# A minibinder against the Conodipine-M alpha chain

The target was the Conodipine-M alpha chain from Acropora.

Target sequence: MRTTVILFDLLLLLAVYDGVTSSCFVMHNGCSVPLDVYVPYKSTFTPACKKHDVCYYCGQHWGWSQRDCDERFKKDMYKLCESKYGKKRFLGSLFNKERLCKSSGADAYHLAVRTGGHLYYESKSPDWCKETCAKNYGDPFKSL

Starting binder, 70 residues: QKKKKLSSFRQAVIAVIQKFAAKAIKAAGGGGDDEDEKEEKFHKYYKKNKKEFEKELKKFAKKVEKELKQ

Computed backbone of the complex, before any changes:
């Protein structure tokens, strides 16, 4: 069991590292928590969470405010709701999953970062933020 | 030190959302394994308790600010 767990952790590190070395090195946590527990909309919003993380790391270097990052995060999550549920809007008029994804999913995440994001918006960007690929990844003036 | 704290704070902010989802599932009498059902329970609970969600976020922010001063 310990050998399997250690090997699993190493494989996860290698997978993340391989992704970075193949195209662009950026650091992000996505929408994850340290425990394997249910997080609403985690898979749906993970791309927006990752971009938002990079925006928070690199905003000091590129001149993106925390508010710039947070507003893009909301817009990107709205787009992800539309992509996932937009074709089902007709069938679910009373329980429109797209609307709920936005109003209770995306808005909850946006409120969370508006309320607590100042605690982790990076005051000094790490060196990897200087790369053009990191700028493109986290740029709050570009949509997902 | 600062990078490690920032990563932990990101996860903690998401954890407030996770804690509210757990409360929603408990209030509905437990949940099935279907994420769509869990998300529906979360929406119903969140709509009724949005102010409490905001309060928990502010409480978390104050706690972290206090710990950073120490």
């Amino acid at each position: 069991m310990r050998t399997t767990v250690i090997l699993f952790d190493l494989l996860l590190l290698l997978a993340v590292y391989d992704g970075v070395t193949s195209s662009c090195f950026v650091m992000h946590n996505g929408c994850s928590v340290p425990l394997d527990v249910y997080v609403p909309y985690k898979s749906t919003f993970t791309p927006a969470c990752k971009k938002h993380d990079v925006c928070y790391y690199c905003g000091q270097h590129w001149g993106w405010s925390q508010r710039d990052c947070d507003e893009r995060f909301k817009k990107d999550m709205y787009k992800l709701c539309e992509s996932k549920y937009g074709k089902k809007r007709f069938l679910g008029s009373l329980f429109n999953k797209e609307r709920l994804c936005k109003s209770s999913g995306a808005d909850a995440y946006h409120l969370a970062v508006r309320t607590g994001g100042h605690l982790y918006y990076e005051s000094k960007s790490p060196d990897w933020c200087k790369e053009t690929c990191a700028k493109n990844y986290g740029d709050p003036f570009k949509s997902l | 030190q600062k990078k490690k704290k920032l990563s932990s704070f990101r996860q903690a902010v998401i954890a407030v959302i996770q804690k509210f989802a757990a409360k929603a599932i408990k209030a509905a009498g437990g949940g099935g394994d279907d994420e769509d059902e869990k998300e529906e329970k979360f929406h119903k609970y969140y709509k009724k308790n949005k102010k409490e969600f905001e309060k928990e976020l502010k409480k978390f922010a104050k706690k972290v600010e206090k710990e950073l001063k120490q």

All structures and binding outcomes here came from computational prediction, not measurement.

## The two helices against the target

The first candidate combined S7G, K38E and L57A, and predicted binding weakened relative to the starting design, which remained the current lead. In the binder's second helix, Leu57 had rested on target Leu111, Ala112 and Thr115, whereas alanine reached only Thr115. Gly7 made a backbone hydrogen bond to target Asn29 and Glu38 still met target Tyr38, but binder Glu39 and Glu65 each lost a hydrogen bond. Reduced nonpolar packing was a plausible cause, though not an isolated one.

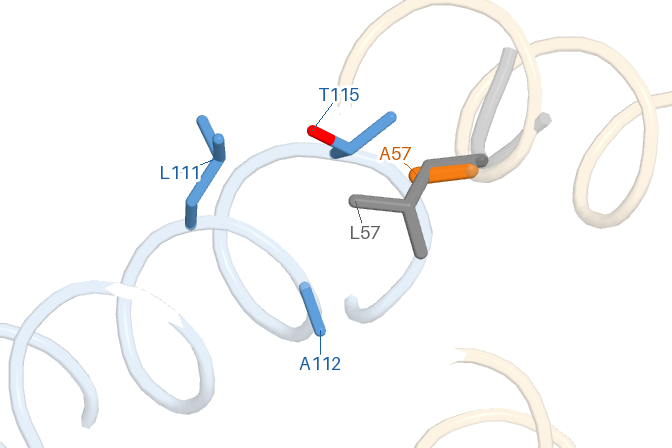
L57A beside target Leu111, Ala112 and Thr115, with the old side chain gray, the new one orange and target residues blue. In every panel, a dashed line is a polar contact in that particular model; the description keeps to bonds found in a majority of the models.

When R10Q, I17T and E39M were made together, predicted binding fell sharply and no reliable pose emerged. In the binder's first helix, Arg10 had touched target Tyr120, and Ile17 had lain against target Pro40 and Tyr109. Glu39, in the second, had hydrogen-bonded to the backbone of target Tyr41. Threonine offers less nonpolar surface and methionine bonds poorly to backbone groups, so either might have contributed.

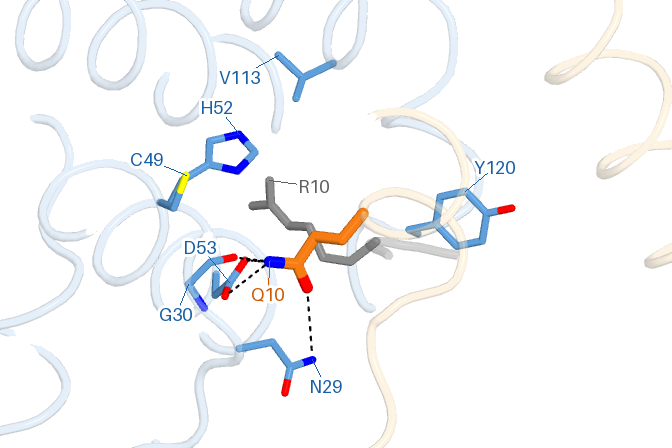
R10Q near target Asn29, Gly30, Asp53 and Tyr120.

With F42E and Y46Q, the modelled complex became much weaker and its arrangement uncertain. Binder Phe42 had covered target Pro40, and Tyr46 had covered target Ser104 and Ala108. Exchanging both rings for polar side chains probably stripped away much of the second helix's packing surface.

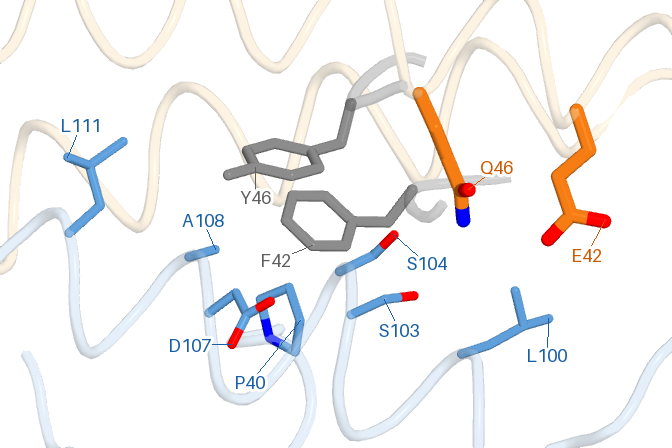
F42E and Y46Q laid onto the earlier pose, near target Pro40, Ser104 and Ala108.

For Q18D alone, predicted binding was far below that of the current lead, with no dependable placement of the binder. Gln18, in the first helix, had lain across target Val37 and Val39. Aspartate is shorter and charged, likely a poor partner for two valines, and it also tends to destabilize helices.

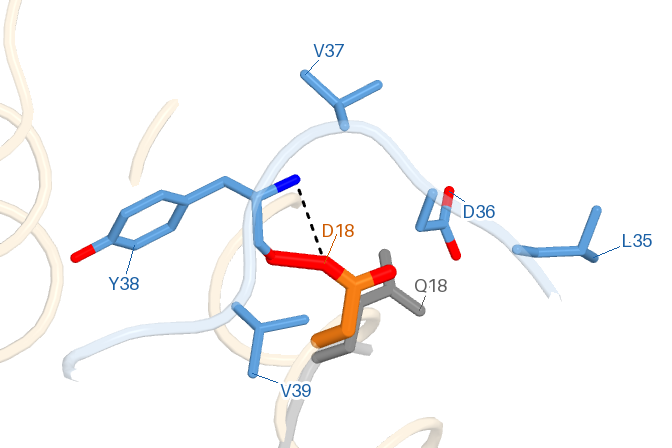
Q18D beside target Val37, Tyr38 and Val39.

When E65K was introduced, predicted binding stayed about level, and the replacement was not kept. Glu65, late in the second helix, had hydrogen-bonded to target His118 and packed against target Leu119, which lysine only grazed. The bond appeared dispensable, although new contacts from binder Ser7 to target Asn29 and binder Phe42 to target Ala108 may have compensated.

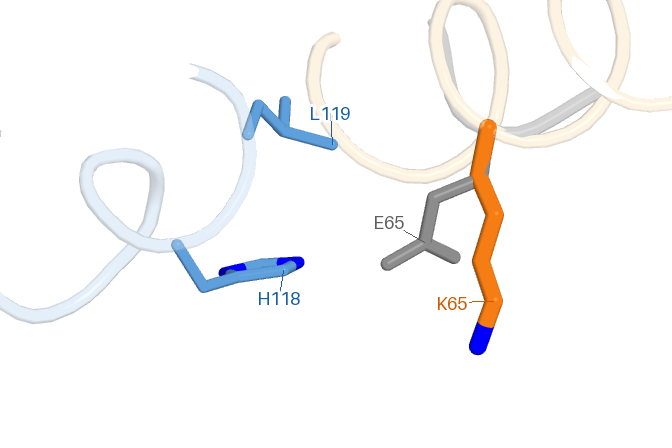
E65K beside target His118 and Leu119.

## Around target Asp53 and the Tyr38 loop

Owing to R10S and E39N, the modelled complex strengthened, and this candidate became the current lead. Where Arg10 had leaned on target Tyr120, the small serine hydrogen-bonded to target Asp53 and the backbone of Gly30. Asn39 preserved the glutamate's contacts and added another hydrogen bond to target Tyr38. Binder Phe9 also shifted from target Leu119 toward Tyr56 and Val113. Short polar side chains seemed to suit both sites, but their contributions could not be separated.

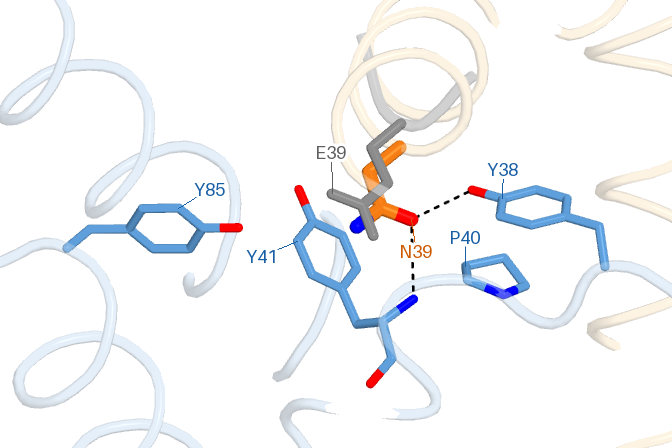
E39N beside target Tyr38, Pro40 and Tyr41.

With K38R, F42K and L68A, predicted binding weakened greatly relative to the current lead, and the binder could not be placed with confidence. Lys38 had contacted target Tyr38, Phe42 target Pro40 and Ser104, and Leu68 target Leu119. Arginine preserved the charge at 38, so suspicion fell more on the lost nonpolar bulk, especially the ring at 42.

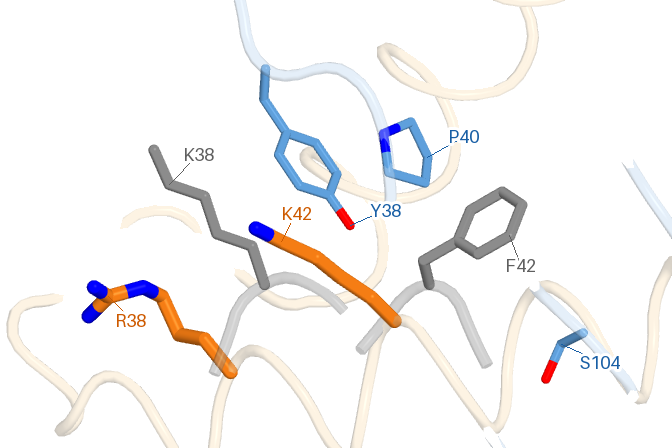
F42K and K38R laid onto the earlier pose, near target Tyr38, Pro40 and Ser104.

When S10L and N39W were made, predicted binding dropped steeply, leaving no trustworthy pose. Binder Ser10 had bonded to target Gly30 and Asp53, and Asn39 to target Tyr38 and Tyr41. Larger, hydrophobic side chains probably could not reproduce those bonds and may have crowded both sites.

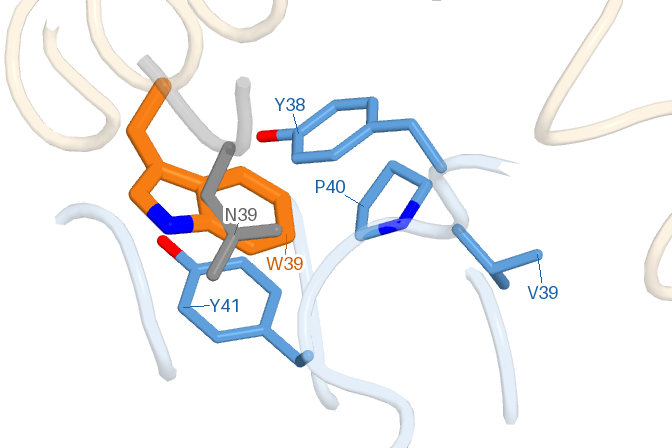
N39W beside target Tyr38, Val39, Pro40 and Tyr41.

With F42M and V64L, the modelled complex weakened greatly. Binder Met42 retained the contact with target Pro40 but lost Ser104, while Leu64 kept target Leu119 and added Tyr120. These modest changes did not fully explain so large a fall. A flexible chain may have substituted poorly for the flat ring, or leucine may have fitted badly.

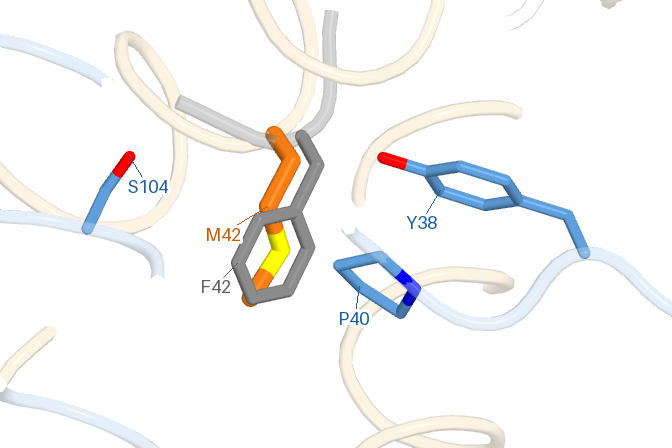
F42M beside target Tyr38, Pro40 and Ser104.

## The surface around target Thr115 and Tyr120

With A61V, predicted binding improved relative to the current lead, and the replacement was carried forward. Ala61, in the second helix, had only brushed target Thr115, Gly116 and Leu119. Valine packed against Thr115, suggesting that its two extra methyl groups filled spare room. The distant first helix adjusted too: Ser10 exchanged its bond to target Asp53 for one to Asn29, and Phe9 left target Tyr56 and Val113.

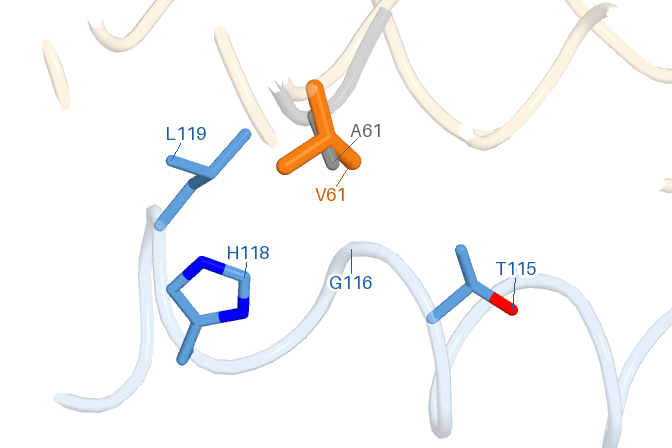
A61V beside target Thr115, Gly116, His118 and Leu119.

When F9I, Q11E and E65K were combined, predicted binding went up, and all three entered the current lead. Binder Phe9 had touched only target Tyr120, whereas isoleucine nestled among His52, Asp53, Tyr56, Val113 and Tyr120. Glu11 hydrogen-bonded to target Asn29, where glutamine had merely packed, and Ser10 now bonded to target Cys49 and Asp53. Lys65 traded the bond to target His118 for packing on Leu119. Since E65K alone had earlier changed little, the gain probably arose in the first helix.

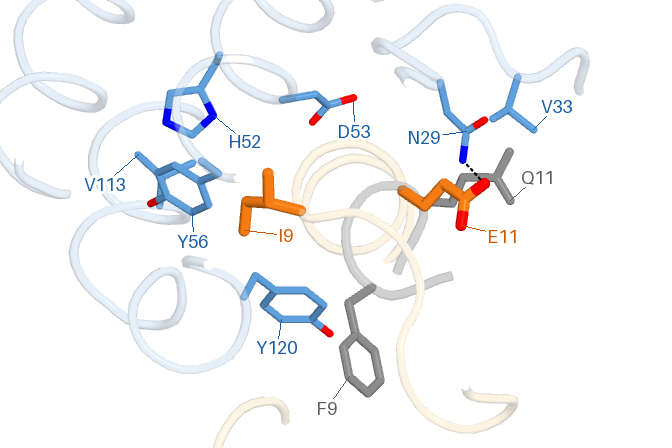
F9I and Q11E, with the old binder laid onto the new pose, near target Asn29, His52, Tyr56 and Tyr120.

After I17M and K38L, the modelled complex held about as well as before, and neither replacement was retained. Binder Met17 met the same target residues as isoleucine: Pro40, Ala108 and Tyr109. Leu38 preserved the packing and backbone hydrogen bond with target Tyr38. Position 17 thus seemed to accept another sizeable nonpolar residue, and position 38 seemed not to need its charge.

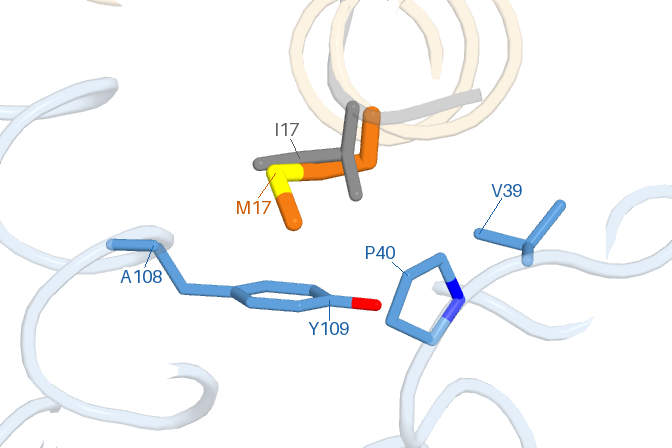
I17M beside target Val39, Pro40, Ala108 and Tyr109.

With A12M, predicted binding was essentially unchanged, so the current lead stood. Binder Ala12 had touched target Tyr120, and methionine extended to Gly116 as well. There was apparently room for a longer side chain, but the added contact brought no clear benefit.

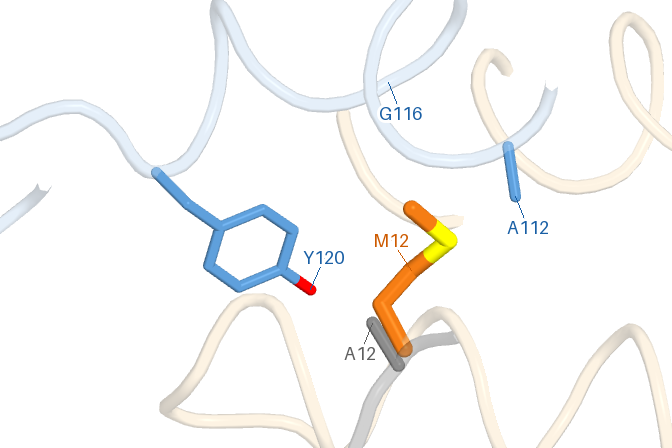
A12M beside target Ala112, Gly116 and Tyr120.

## The second helix and the binder's N-terminal region

When F42E and F53L were made, predicted binding went down drastically, and no convincing pose was found. Binder Phe42 had packed against target Pro40 and Ser104, and Phe53 against target Ala108 and Leu111. Glutamate would bring a charge to a largely nonpolar contact, while leucine would offer less surface than a ring. Again, Phe42 had not been replaced alone.

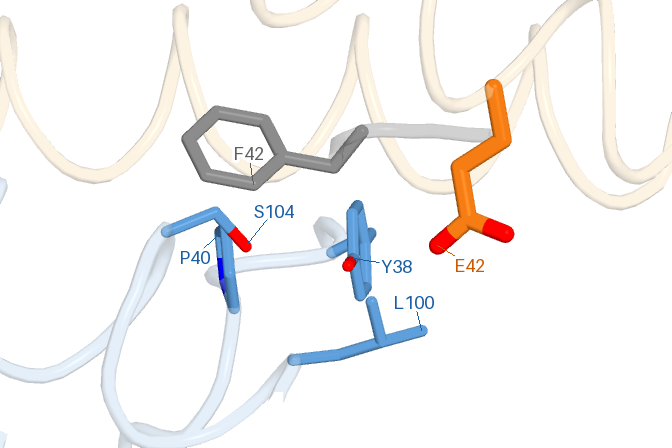
F42E laid onto the earlier pose, near target Tyr38, Pro40, Leu100 and Ser104.

With A12N and E54M, the modelled complex weakened, and the candidate was set aside. Binder Asn12 still touched target Tyr120 and Met54 still touched target Leu111, so the direct contacts explained little. Nearby, Ile9 lost target Asp53, and Ser10 lost target Gly30 and its bond to Cys49. Asparagine, which favors helices less than alanine does, may have unsettled the first helix.

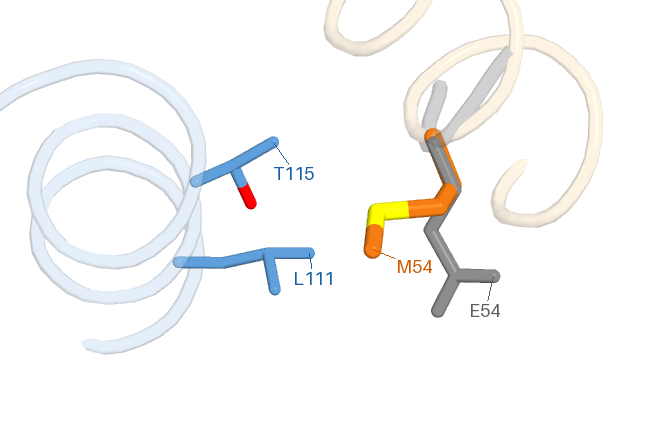
E54M beside target Leu111 and Thr115.

For I9V with L68W, predicted binding roughly matched the current lead, which was retained. The smaller Val9 kept target His52, Tyr56 and Tyr120 but lost Asp53 and Val113. Near the binder's C-terminus, Trp68 lay against target Leu119 and Tyr120, where leucine had scarcely reached Leu119. The effects may have cancelled, or both may have been small.

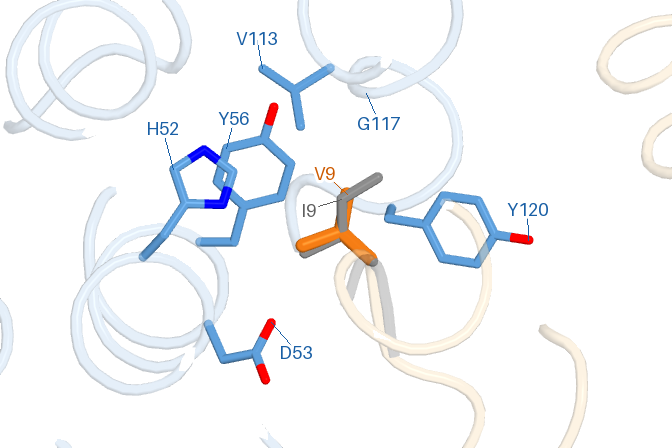
I9V among target His52, Asp53, Tyr56, Val113 and Tyr120.

When K2R, E40I and F53M were introduced, predicted binding fell a long way. Binder position 2 made no consistent contact with either side chain. Ile40 only skimmed target Leu100, against which glutamate had packed, and Met53 kept target Ala108 but lost Leu111. Binder Asp36 also lost its bond to target Tyr85, and Val61 slid from target Thr115 to His118. Loss of the ring at 53 was one possible cause of this looser fit.

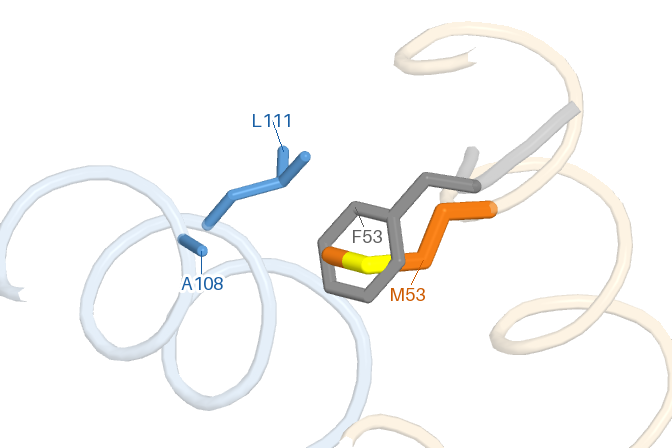
F53M beside target Ala108 and Leu111.

After L6F, the modelled complex remained about as strong, and the current lead was kept. Leu6, in the binder's N-terminal loop, had packed against target Tyr120, but phenylalanine made only glancing contact. The larger ring apparently found no useful stacking there.

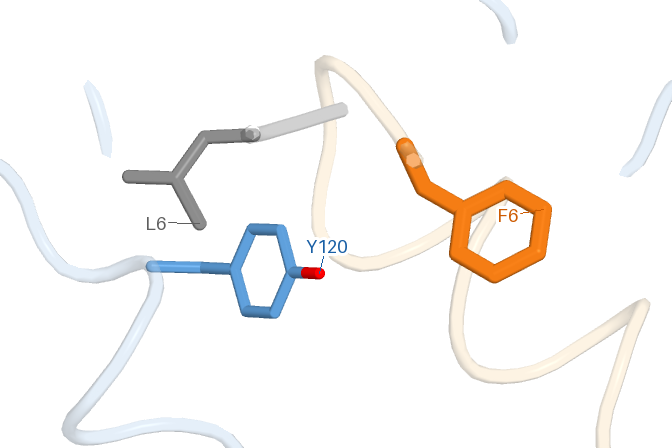
L6F, with the old binder laid onto the new pose, beside target Tyr120.

With L6S, predicted binding was again about unchanged, and the replacement was not adopted. Serine gave up the contact with target Tyr120 and found no lasting partner. Together with the phenylalanine result, this suggested that binder position 6 contributed little.

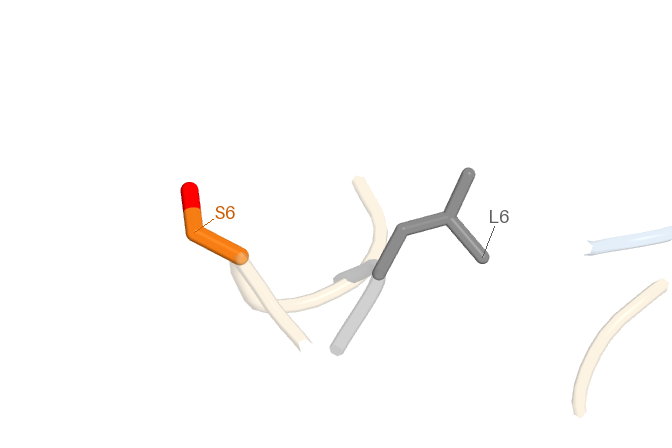
L6S, with the old binder laid onto the new pose and no target residue close enough to be drawn.

## The overall best design and what the target favors

The best design carried F9I, R10S, Q11E, E39N, A61V and E65K. Its predicted binding was far better than that of the starting design, and its interface was modelled with confidence.

Final sequence: QKKKKLSSISEAVIAVIQKFAAKAIKAAGGGGDDEDEKNEKFHKYYKKNKKEFEKELKKFVKKVKKELKQ

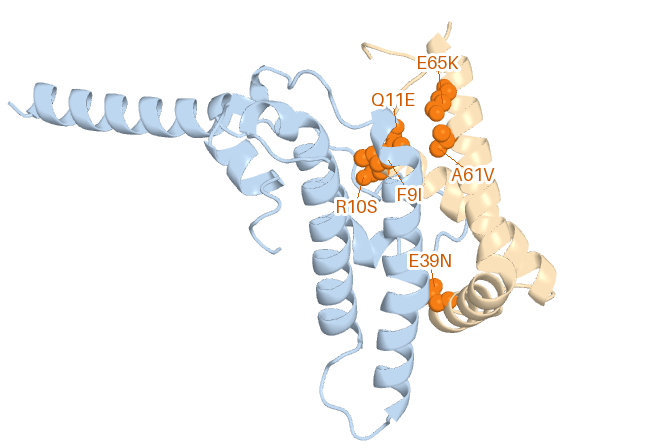
The whole final complex, with the target pale blue, the binder pale orange and side chains that differ from the start as orange spheres.

In the binder's first helix, the predictions favored a branched nonpolar residue at 9, among target His52, Tyr56 and Tyr120, followed by a small hydrogen-bonding serine at 10 near target Asp53 and a glutamate at 11 facing target Asn29. Isoleucine or methionine suited 17, while glutamine at 18 was strongly preferred to aspartate beside target Val37 and Val39.

In the second helix, they favored asparagine at 39, bonding to target Tyr38, and a broad packing face of Phe42, Tyr46, Phe53, Leu57 and Val61, running from target Pro40 through Ala108 and Leu111 to Thr115. Binder positions 6 and 65 appeared tolerant.

The predictions argued against aspartate at 18, bulky hydrophobic residues at 10 and 39 together, and loss of the rings at 42, 46 or 53. Only the first of these warnings came from a single replacement; the others rested on combined changes.